# Mutating a nanobody against a Sphingomonadales twin-arginine protein

The target was the Sphingomonadales protein annotated as "twin-arginine translocation pathway signal", or possibly one domain of it.

Target sequence: MQTTLDERLVSQPSRLPDLSRRRLIGGAAIGGMAALFPFKAMAWGGEMRLAIRNVHNNESVDAVFARGGQFVPDGLAELNHGLRDWRTGETTMMDRRLLALLVQLREKLELTGRSKIDLISGYRSPHTNAALRARGGAHTGVASQSQHMLGKATDITVPGVSLERLHGAAMALGGGGVGYYPRDGFVHVDTGRVRHW

Starting nanobody, numbered sequentially along the chain: DVQLVESGGGLVQPGGSLRLSCVASGFVFNRLSMGWVRQAPGKGLEWVSEIKASGTTKYADSVKGRFAISRDNAKNTLYLQMNRLKPEDTAVYYCARGEDKFDLMDYAGQGTQVTVSS

Predicted complex (target, then binder):
């Protein structure tokens, strides 16, 4: 183990190929490893864009986060802000696979233009997650390793789309965990292990 | 900024009725659970009732059958109809909103006083 190799690795020009290798390492057609980028956006130098409204504070973000097969840092930063822990204000680097999954979900639902996804919950800081676990008592539904704490999950609904349709689309995509909460009015999607509840 | 403004409290005789209202702003009202909590003099907060985004309602045992919660999403307004009021219902009533799927609530309003006294 070489903890001091960072100096030698900092100058490596291969960082850009890392994104390309993930796209190519799948060995299959673009669909296998290109799950980070929807085929339409990747194939034609198109854009990946998300419009999100946080239902807790009425904030909206509408950002392009990938273009021409490359991530757009300013767009990622806008989405990280929009998906931040609204209770504490803390941001994290949201999982890029999650952002791509949300784009795929929009496409599967045939959403157009600037239709927004309503965000019930995004990133949960360790502080917020611990507080929610404590409030729920000994028998909480809040996991100590919540995908929300890893920036890999959102609880969402989509105006004009029934919760059942949203749930069905999320299940069909198979991008990670899917939780169905019809009484609370949202669907949980994450990029962890494929599972549902 | 999130605002919850309660109204409709007052002095009422035992057996009487009151209707509380709560006007909400600063968040997407129809996407969140809403509810009522109360604080009697010298006591802690007591959960009273909740209405989910789906419209499903829940009540504390102490008020079930006497209170009815409702919401008007077009007006961003939450209601609590309180019937057959008892002296033990005397409290400041606060409008609250749900935090997530765990039936947890937070509140930000000033509350409205309900006093049930002969």
């Amino acid at each position: 183990m070489q903890t001091t190799l960072d100096e030698r690795l900092v100058s490596q020009p291969s960082r850009l190929p890392d994104l390309s290798r993930r796209r190519l390492i799948g060995g299959a057609a673009i669909g296998g490893m290109a799950a980070l980028f929807p085929f339409k956006a990747m194939a034609w130098g198109g854009e990946m864009r998300l419009a999100i409204r946080n239902v807790h504070n009425n904030e909206s973000v509408d950002a392009v986060f990938a273009r021409g097969g490359q991530f757009v840092p300013d767009g990622l930063a806008e989405l990280n802000h929009g998906l931040r822990d609204w209770r504490t204000g803390e941001t994290t680097m949201m999982d890029r696979r999650l952002l791509a999954l949300l784009v795929q979900l929009r496409e599967k639902l045939e959403l157009t233009g600037r239709s927004k996804i309503d965000l019930i919950s995004g990133y949960r800081s360790p502080h917020t997650n611990a507080a929610l676990r404590a409030r729920g008592g000994a028998h909480t539904g809040v996991a100590s390793q919540s995908q929300h704490m890893l920036g890999k999950a959102t609880d969402i609904t989509v105006p004009g789309v029934s919760l059942e349709r949203l749930h069905g689309a999320a299940m069909a995509l198979g991008g990670g965990g899917v939780g169905y909460y019809p009484r609370d009015g949202f669907v949980h999607v994450d990029t962890g292990r494929v599972r549902h509840w | 900024d999130v605002q919850l403004v309660e109204s409709g409290g007052g002095l009422v005789q035992p057996g009487g009725s009151l209707r509380l209202s709560c006007v909400a702003s600063g968040f997407v009202f129809n996407r969140l659970s809403m509810g009522w909590v109360r604080q009697a003099p010298g006591k802690g907060l007591e959960w009273v009732s909740e209405i989910k985004a789906s419209g499903t309602t829940k009540y504390a045992d102490s008020v079930k059958g006497r209170f009815a919660i409702s919401r008007d999403n077009a007006k961003n307004t939450l209601y609590l109809q309180m019937n057959r009021l008892k002296p033990e219902d005397t409290a400041v009533y606060y409008c609250a909103r749900g935090e997530d799927k765990f039936d947890l609530m937070d509140y930000a309003g000033q509350g409205t006083q309900v006093t049930v006294s002969s």

Every structure and outcome here came from a computer prediction, and none was measured in an experiment.

## The CDR3 and CDR1 loops

With Phe102→Tyr applied to the binder, binding was predicted to stay flat. Phe102 had rested against the target's Val142. In a shifted pose, tyrosine kept that contact, reached target Leu132 and Thr140, and hydrogen-bonded to target Arg124. The extra contacts brought no clear benefit, so the starting design remained the template, the best design so far and the parent of the next mutant.

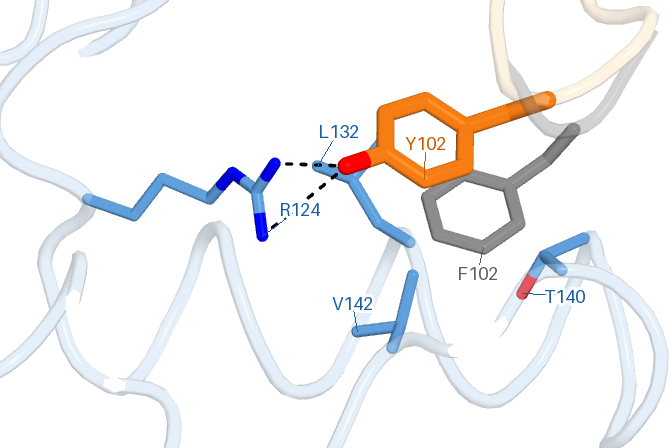
Phe102→Tyr, with the old binder laid onto the new pose, shows the old side chain in gray, the new one in orange and target Arg124, Leu132, Thr140 and Val142 in blue. These views use one predicted model apiece and draw its polar contacts as dashes; the text goes by what most predictions agree on, which may be fewer bonds.

Lys101→Ile + Leu104→Gly appeared detrimental to predicted binding. Lys101 had lain against target Tyr181 and Phe186, close to the like charge of Arg124, while Leu104 had touched target Leu132 and Arg135. The mutant could not be placed reliably, leaving no new contacts to inspect, and this pair alone could not show which mutation did the harm.

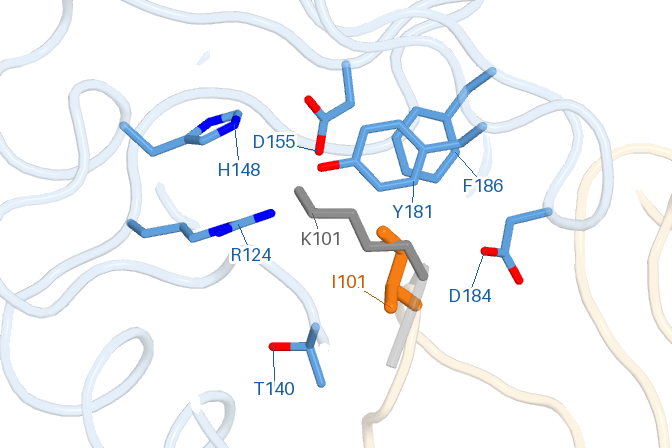
Lys101→Ile is shown near target Arg124, Asp155, Tyr181 and Phe186.

Relative to the template, Phe27→Leu + Leu32→Phe was predicted to bind far worse. In CDR1, Phe27 had leaned on the target's His56, and Leu32 on both Val55 and His56. No dependable pose emerged after the swap. Both positions stayed hydrophobic, which suggested that shape mattered at one or both.

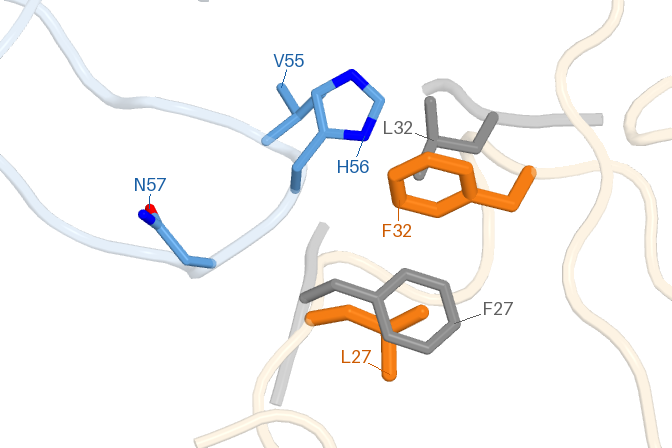
Phe27→Leu + Leu32→Phe is shown beside target Val55, His56 and Asn57.

According to the structural model, Leu104→Val increased binding to the target. Valine met the same target helix residues as leucine, Leu132 and Arg135, but the pose shifted. Binder Phe102 gained contact with target Arg124, and binder Asp106 formed a salt bridge with target Arg87, although binder Asp100 approached the like charge of target Asp184. The shorter side chain may have let the loop settle better without giving up its packing. This mutant became the template.

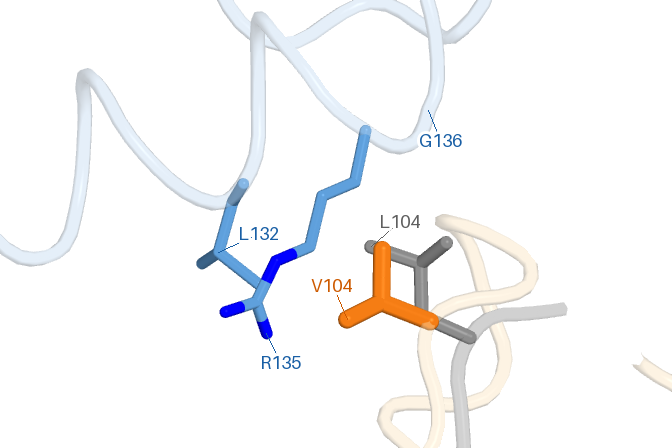
Leu104→Val is shown with target Leu132, Arg135 and Gly136.

When Asp103→Asn was applied, computed binding stayed level. Aspartate had no consistent partner, whereas the neutral asparagine touched target Arg21 in a shifted pose. Meanwhile, binder Val104 lost contact with target Leu132. The gain and loss may have offset each other, and the mutation was not kept.

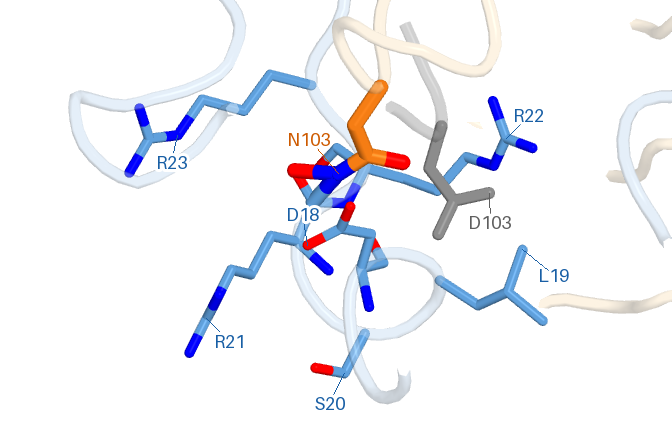
Asp103→Asn is shown near target Ser20, Arg21 and Arg22, with the old binder laid onto the new pose.

Val28→Thr + Lys101→Ile appeared beneficial to modelled binding. Threonine kept valine's packing and backbone hydrogen bond with target Val55, lost contact with Arg53, and added hydrogen bonds to target Asn58. Its similar shape and added hydroxyl suited this partly polar patch. Isoleucine kept lysine's contacts with the target's aromatic Tyr181 and Phe186, giving up a salt bridge to Asp155 but removing a positive charge near Arg124.

Nearby, binder Asp100 gained a salt bridge to target Arg124 and contact with Phe186, and traded one acidic target neighbor, Asp184, for another, Asp155. Binder Val104 lost target Leu132. Both mutations entered the template, and neither could be credited alone.

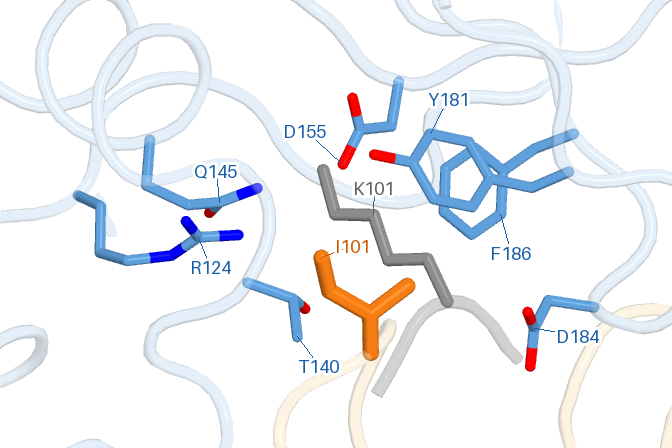
Lys101→Ile is shown among target Arg124, Asp155, Tyr181 and Phe186.

## Between the target's helix and its N-terminal segment

Relative to this template, Val104→Gly was expected to bind far worse. Valine had sat against target Arg135, and the glycine mutant had no reliable placement. Glycine removes the side chain and loosens the backbone, and either could have unsettled CDR3. This also made glycine the likelier culprit in the earlier Lys101→Ile + Leu104→Gly mutant.

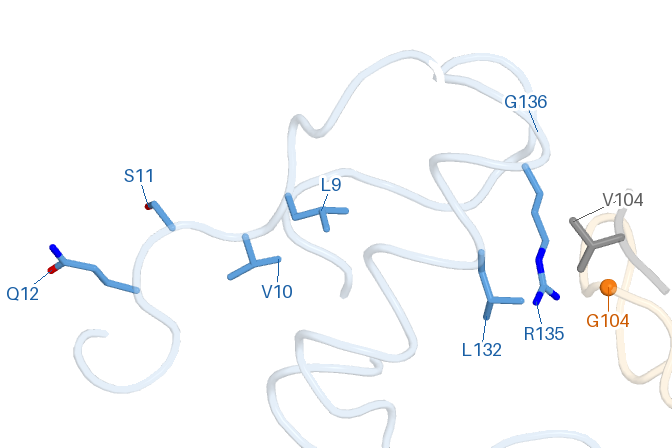
Val104→Gly is shown with target Leu9, Val10, Leu132 and Arg135.

In the structural model, Met105→Phe decreased binding. Met105 had shared a backbone hydrogen bond with Val10, on a strand near the target's N terminus. Phenylalanine only grazed target Leu9 and Val10, the pose moved, and binder Asp100 lost its salt bridge to target Arg124. The rigid ring may have been harder to accommodate than flexible methionine.

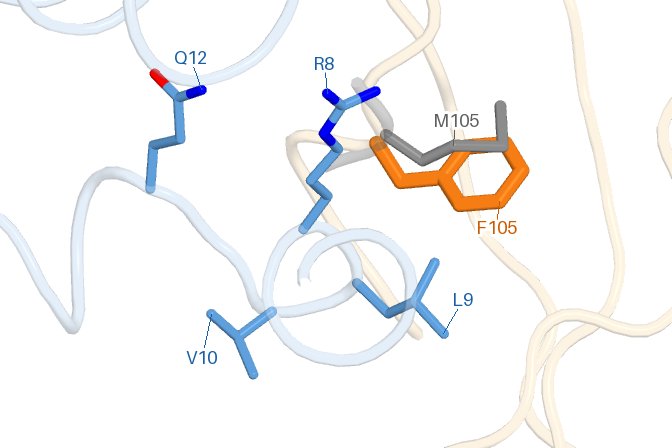
Met105→Phe is shown beside target Arg8, Leu9, Val10 and Gln12.

With Tyr107→Asn in the binder, predicted binding fell sharply. Tyrosine had lain against target Arg8 and Val10 while its backbone hydrogen-bonded to that of Arg8. The mutant gave no trustworthy pose. A small polar amide probably could not replace the ring's broad packing surface.

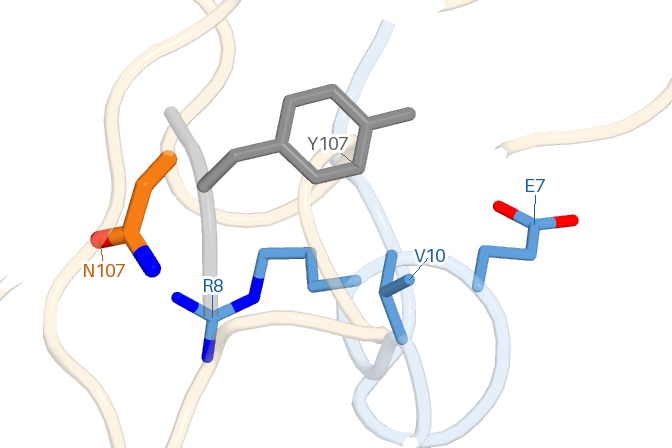
Tyr107→Asn is shown near target Glu7, Arg8 and Val10, with the mutant laid onto the earlier design's pose.

Phe102→Gln appeared severely detrimental to computed binding. In this template, the phenyl ring had contacted target Arg124, Leu132 and Gln145, and with glutamine the binder's position became uncertain. Since tyrosine had been tolerated in the starting design, the position seemed to favor an aromatic ring over a flexible polar chain.

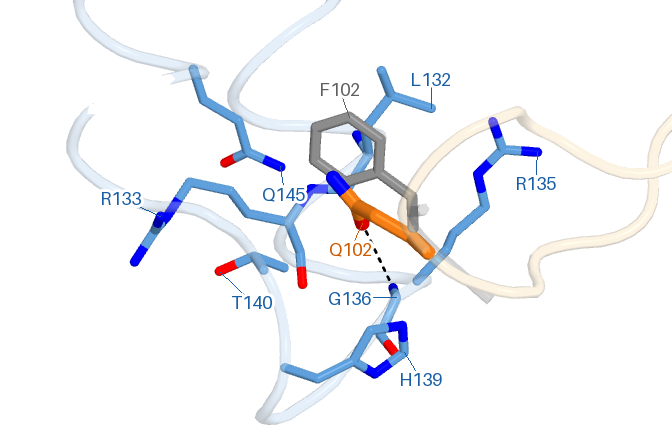
Phe102→Gln is shown with target Leu132, Arg135, Thr140 and Gln145.

Compared with the template, Tyr107→Leu was predicted to bind worse. Leucine preserved the backbone hydrogen bond to target Arg8 and the contact with Val10, but no longer packed against Arg8. The salt bridge from binder Asp100 to target Arg124 also disappeared. The loss was milder than with asparagine, suggesting that a hydrophobic side chain did part of the ring's job.

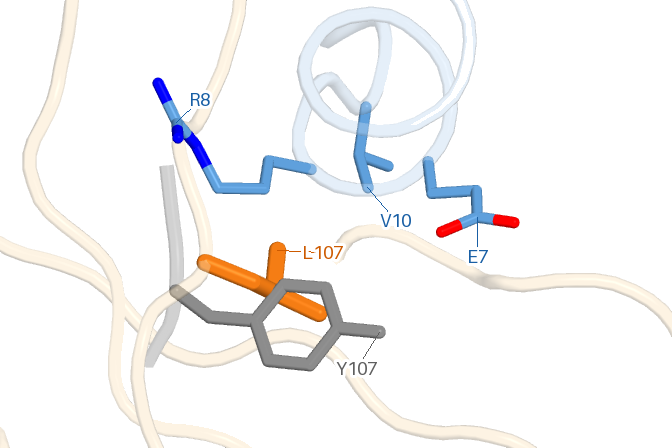
Tyr107→Leu is shown beside target Glu7, Arg8 and Val10.

According to the model, Met105→Trp weakened binding. Tryptophan lost the backbone hydrogen bond with target Val10 and merely brushed Arg8. As the pose shifted, the binder's framework lost contacts too: Val37 and Leu45 left target Val10, and Trp47 left target Gln12. Like phenylalanine, this bulky ring seemed to interfere with pairing along the strand.

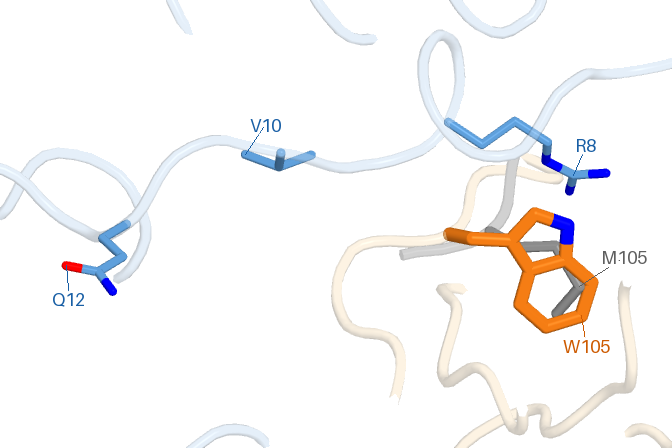
Met105→Trp is shown near target Arg8, Val10 and Gln12.

When Phe102→Tyr + Val104→Gly was applied, predicted binding dropped steeply. The original residues had together touched target Arg124, Leu132, Arg135 and Gln145, while the mutant could not be positioned with confidence. Glycine alone had already caused a large loss in this template, so it was the probable cause, and tyrosine did not rescue it.

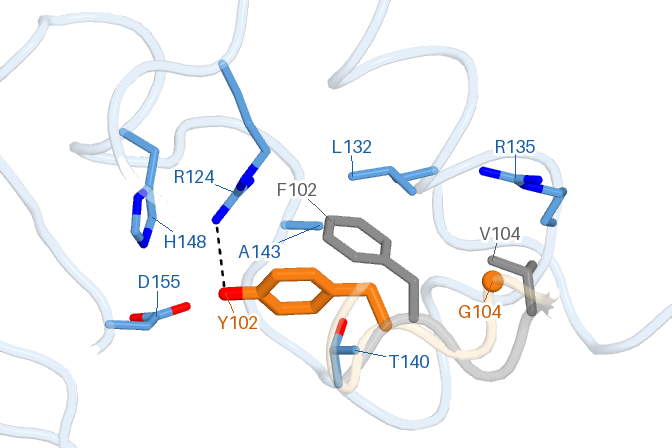
Phe102→Tyr + Val104→Gly is shown with target Arg124, Leu132, Arg135 and Thr140.

## Along CDR3, from target Phe186 to Val10

Asp100→Pro appeared beneficial to predicted binding. Aspartate had touched target Phe186 and formed a salt bridge with Arg124, but also sat near the negative Asp155. Proline nestled against target Ile120, Asp184 and Phe186. Elsewhere, binder Arg97 gained packing and Glu99 a hydrogen bond with target His56, and binder Phe102 reached target Val142. A neutral ring may have suited this patch of mixed charges and hydrophobic groups while stiffening the loop. The mutation joined the template.

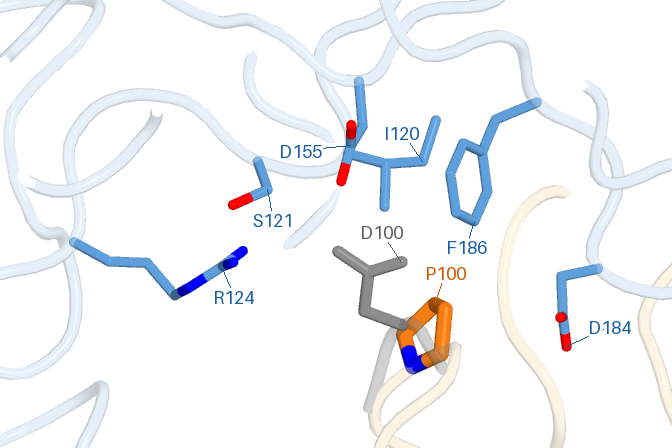
Asp100→Pro is shown among target Ile120, Arg124, Asp155, Asp184 and Phe186.

Relative to the new template, Glu99→Met + Tyr107→Phe was expected to bind far worse. Glutamate had made a salt bridge to target Arg87, a hydrogen bond to His56 and a contact with Leu132. Methionine kept only the last, and binder Arg97 lost its packing against target His56. Phe107 retained tyrosine's contacts with target Arg8 and Val10 and made a backbone hydrogen bond to Arg8. The contacts pointed toward the lost glutamate, though neither mutation was tested alone.

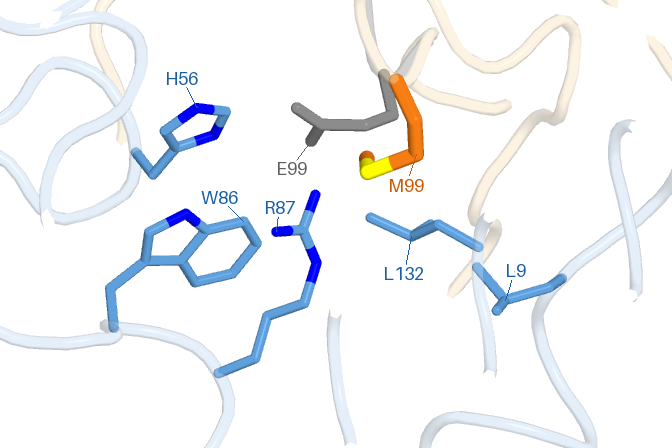
Glu99→Met is shown near target His56, Trp86, Arg87 and Leu132.

According to the model, Met105→Phe on the Pro100 template left binding essentially unchanged. Phenylalanine again lost the backbone hydrogen bond with target Val10, and only skimmed Leu5 and Leu9. Binder Asp103 and Val104 lost contact with target Arg15 and Val10, respectively. This time the pose held, so the ring's cost may have depended on how firmly the rest of the loop was seated. Methionine stayed.

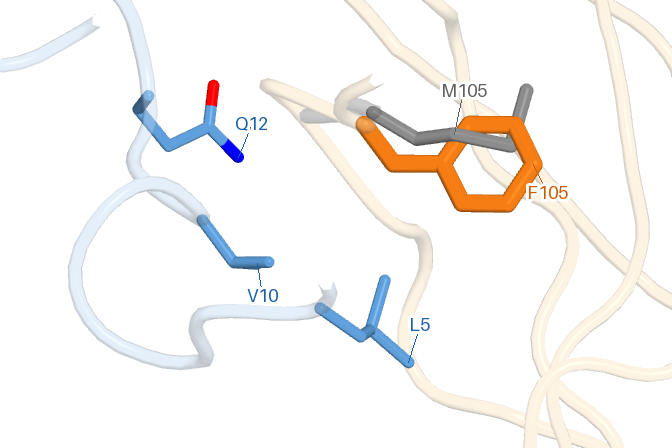
Met105→Phe is shown with target Leu5, Val10 and Gln12.

With Val104→Gly applied to the same template, computed binding fell heavily. Valine had bridged the target's strand and helix, touching Leu9, Val10 and Arg135. Glycine made only glancing contact with target Arg8, the pose moved, and binder Val37, Leu45 and Trp47 lost their contacts with target Val10 and Gln12. A side chain here seemed to help hold the N-terminal segment against the framework.

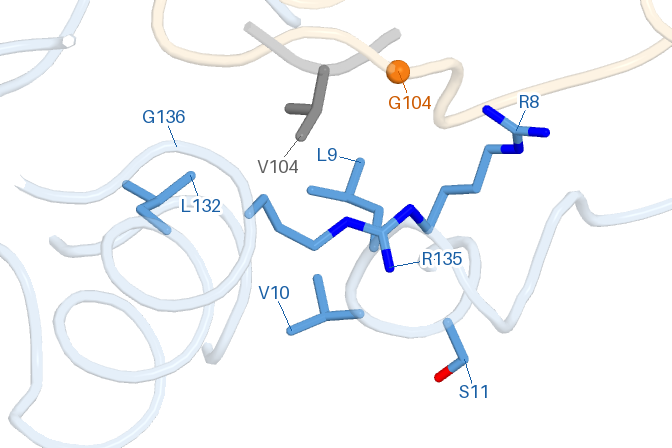
Val104→Gly is shown near target Arg8, Leu9, Val10 and Arg135.

## The whole interface

The best design overall carried Val28→Thr + Asp100→Pro + Lys101→Ile + Leu104→Val. It had a confidently modelled interface and was predicted to bind far better than the starting nanobody.

Final sequence: DVQLVESGGGLVQPGGSLRLSCVASGFTFNRLSMGWVRQAPGKGLEWVSEIKASGTTKYADSVKGRFAISRDNAKNTLYLQMNRLKPEDTAVYYCARGEPIFDVMDYAGQGTQVTVSS

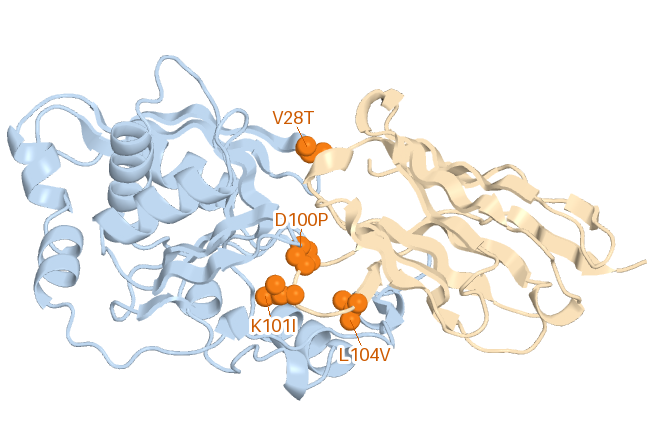
The final complex is shown with the target in pale blue, the binder in pale orange and the side chains that differ from the start as orange spheres.

The predictions favored a CDR3 with a largely hydrophobic center. Pro100 and Ile101 covered the patch around target Phe186, an aromatic ring at binder position 102 met target Arg124 and Leu132, and a compact valine at 104 fitted between strand and helix. On either side, they favored Glu99 facing target Arg87 and His56, flexible Met105 paired with the target's Val10 backbone, and Tyr107 over target Arg8 and Val10.

In CDR1, the favored design kept Phe27 and Leu32 around target His56, with Thr28 hydrogen-bonding to target Val55 and Asn58. Salt bridges from binder Arg31 and Lys52 to target Asp118 and Asp184 were also present, though never probed.

The predictions argued most clearly against glycine at binder position 104 and polar amides at 102 or 107. Leucine at 107 was a lesser loss, and large rings at 105 were neutral at best. Swapping the residues at 27 and 32 was strongly disfavored, as, on less direct evidence, was removing the negative charge at 99.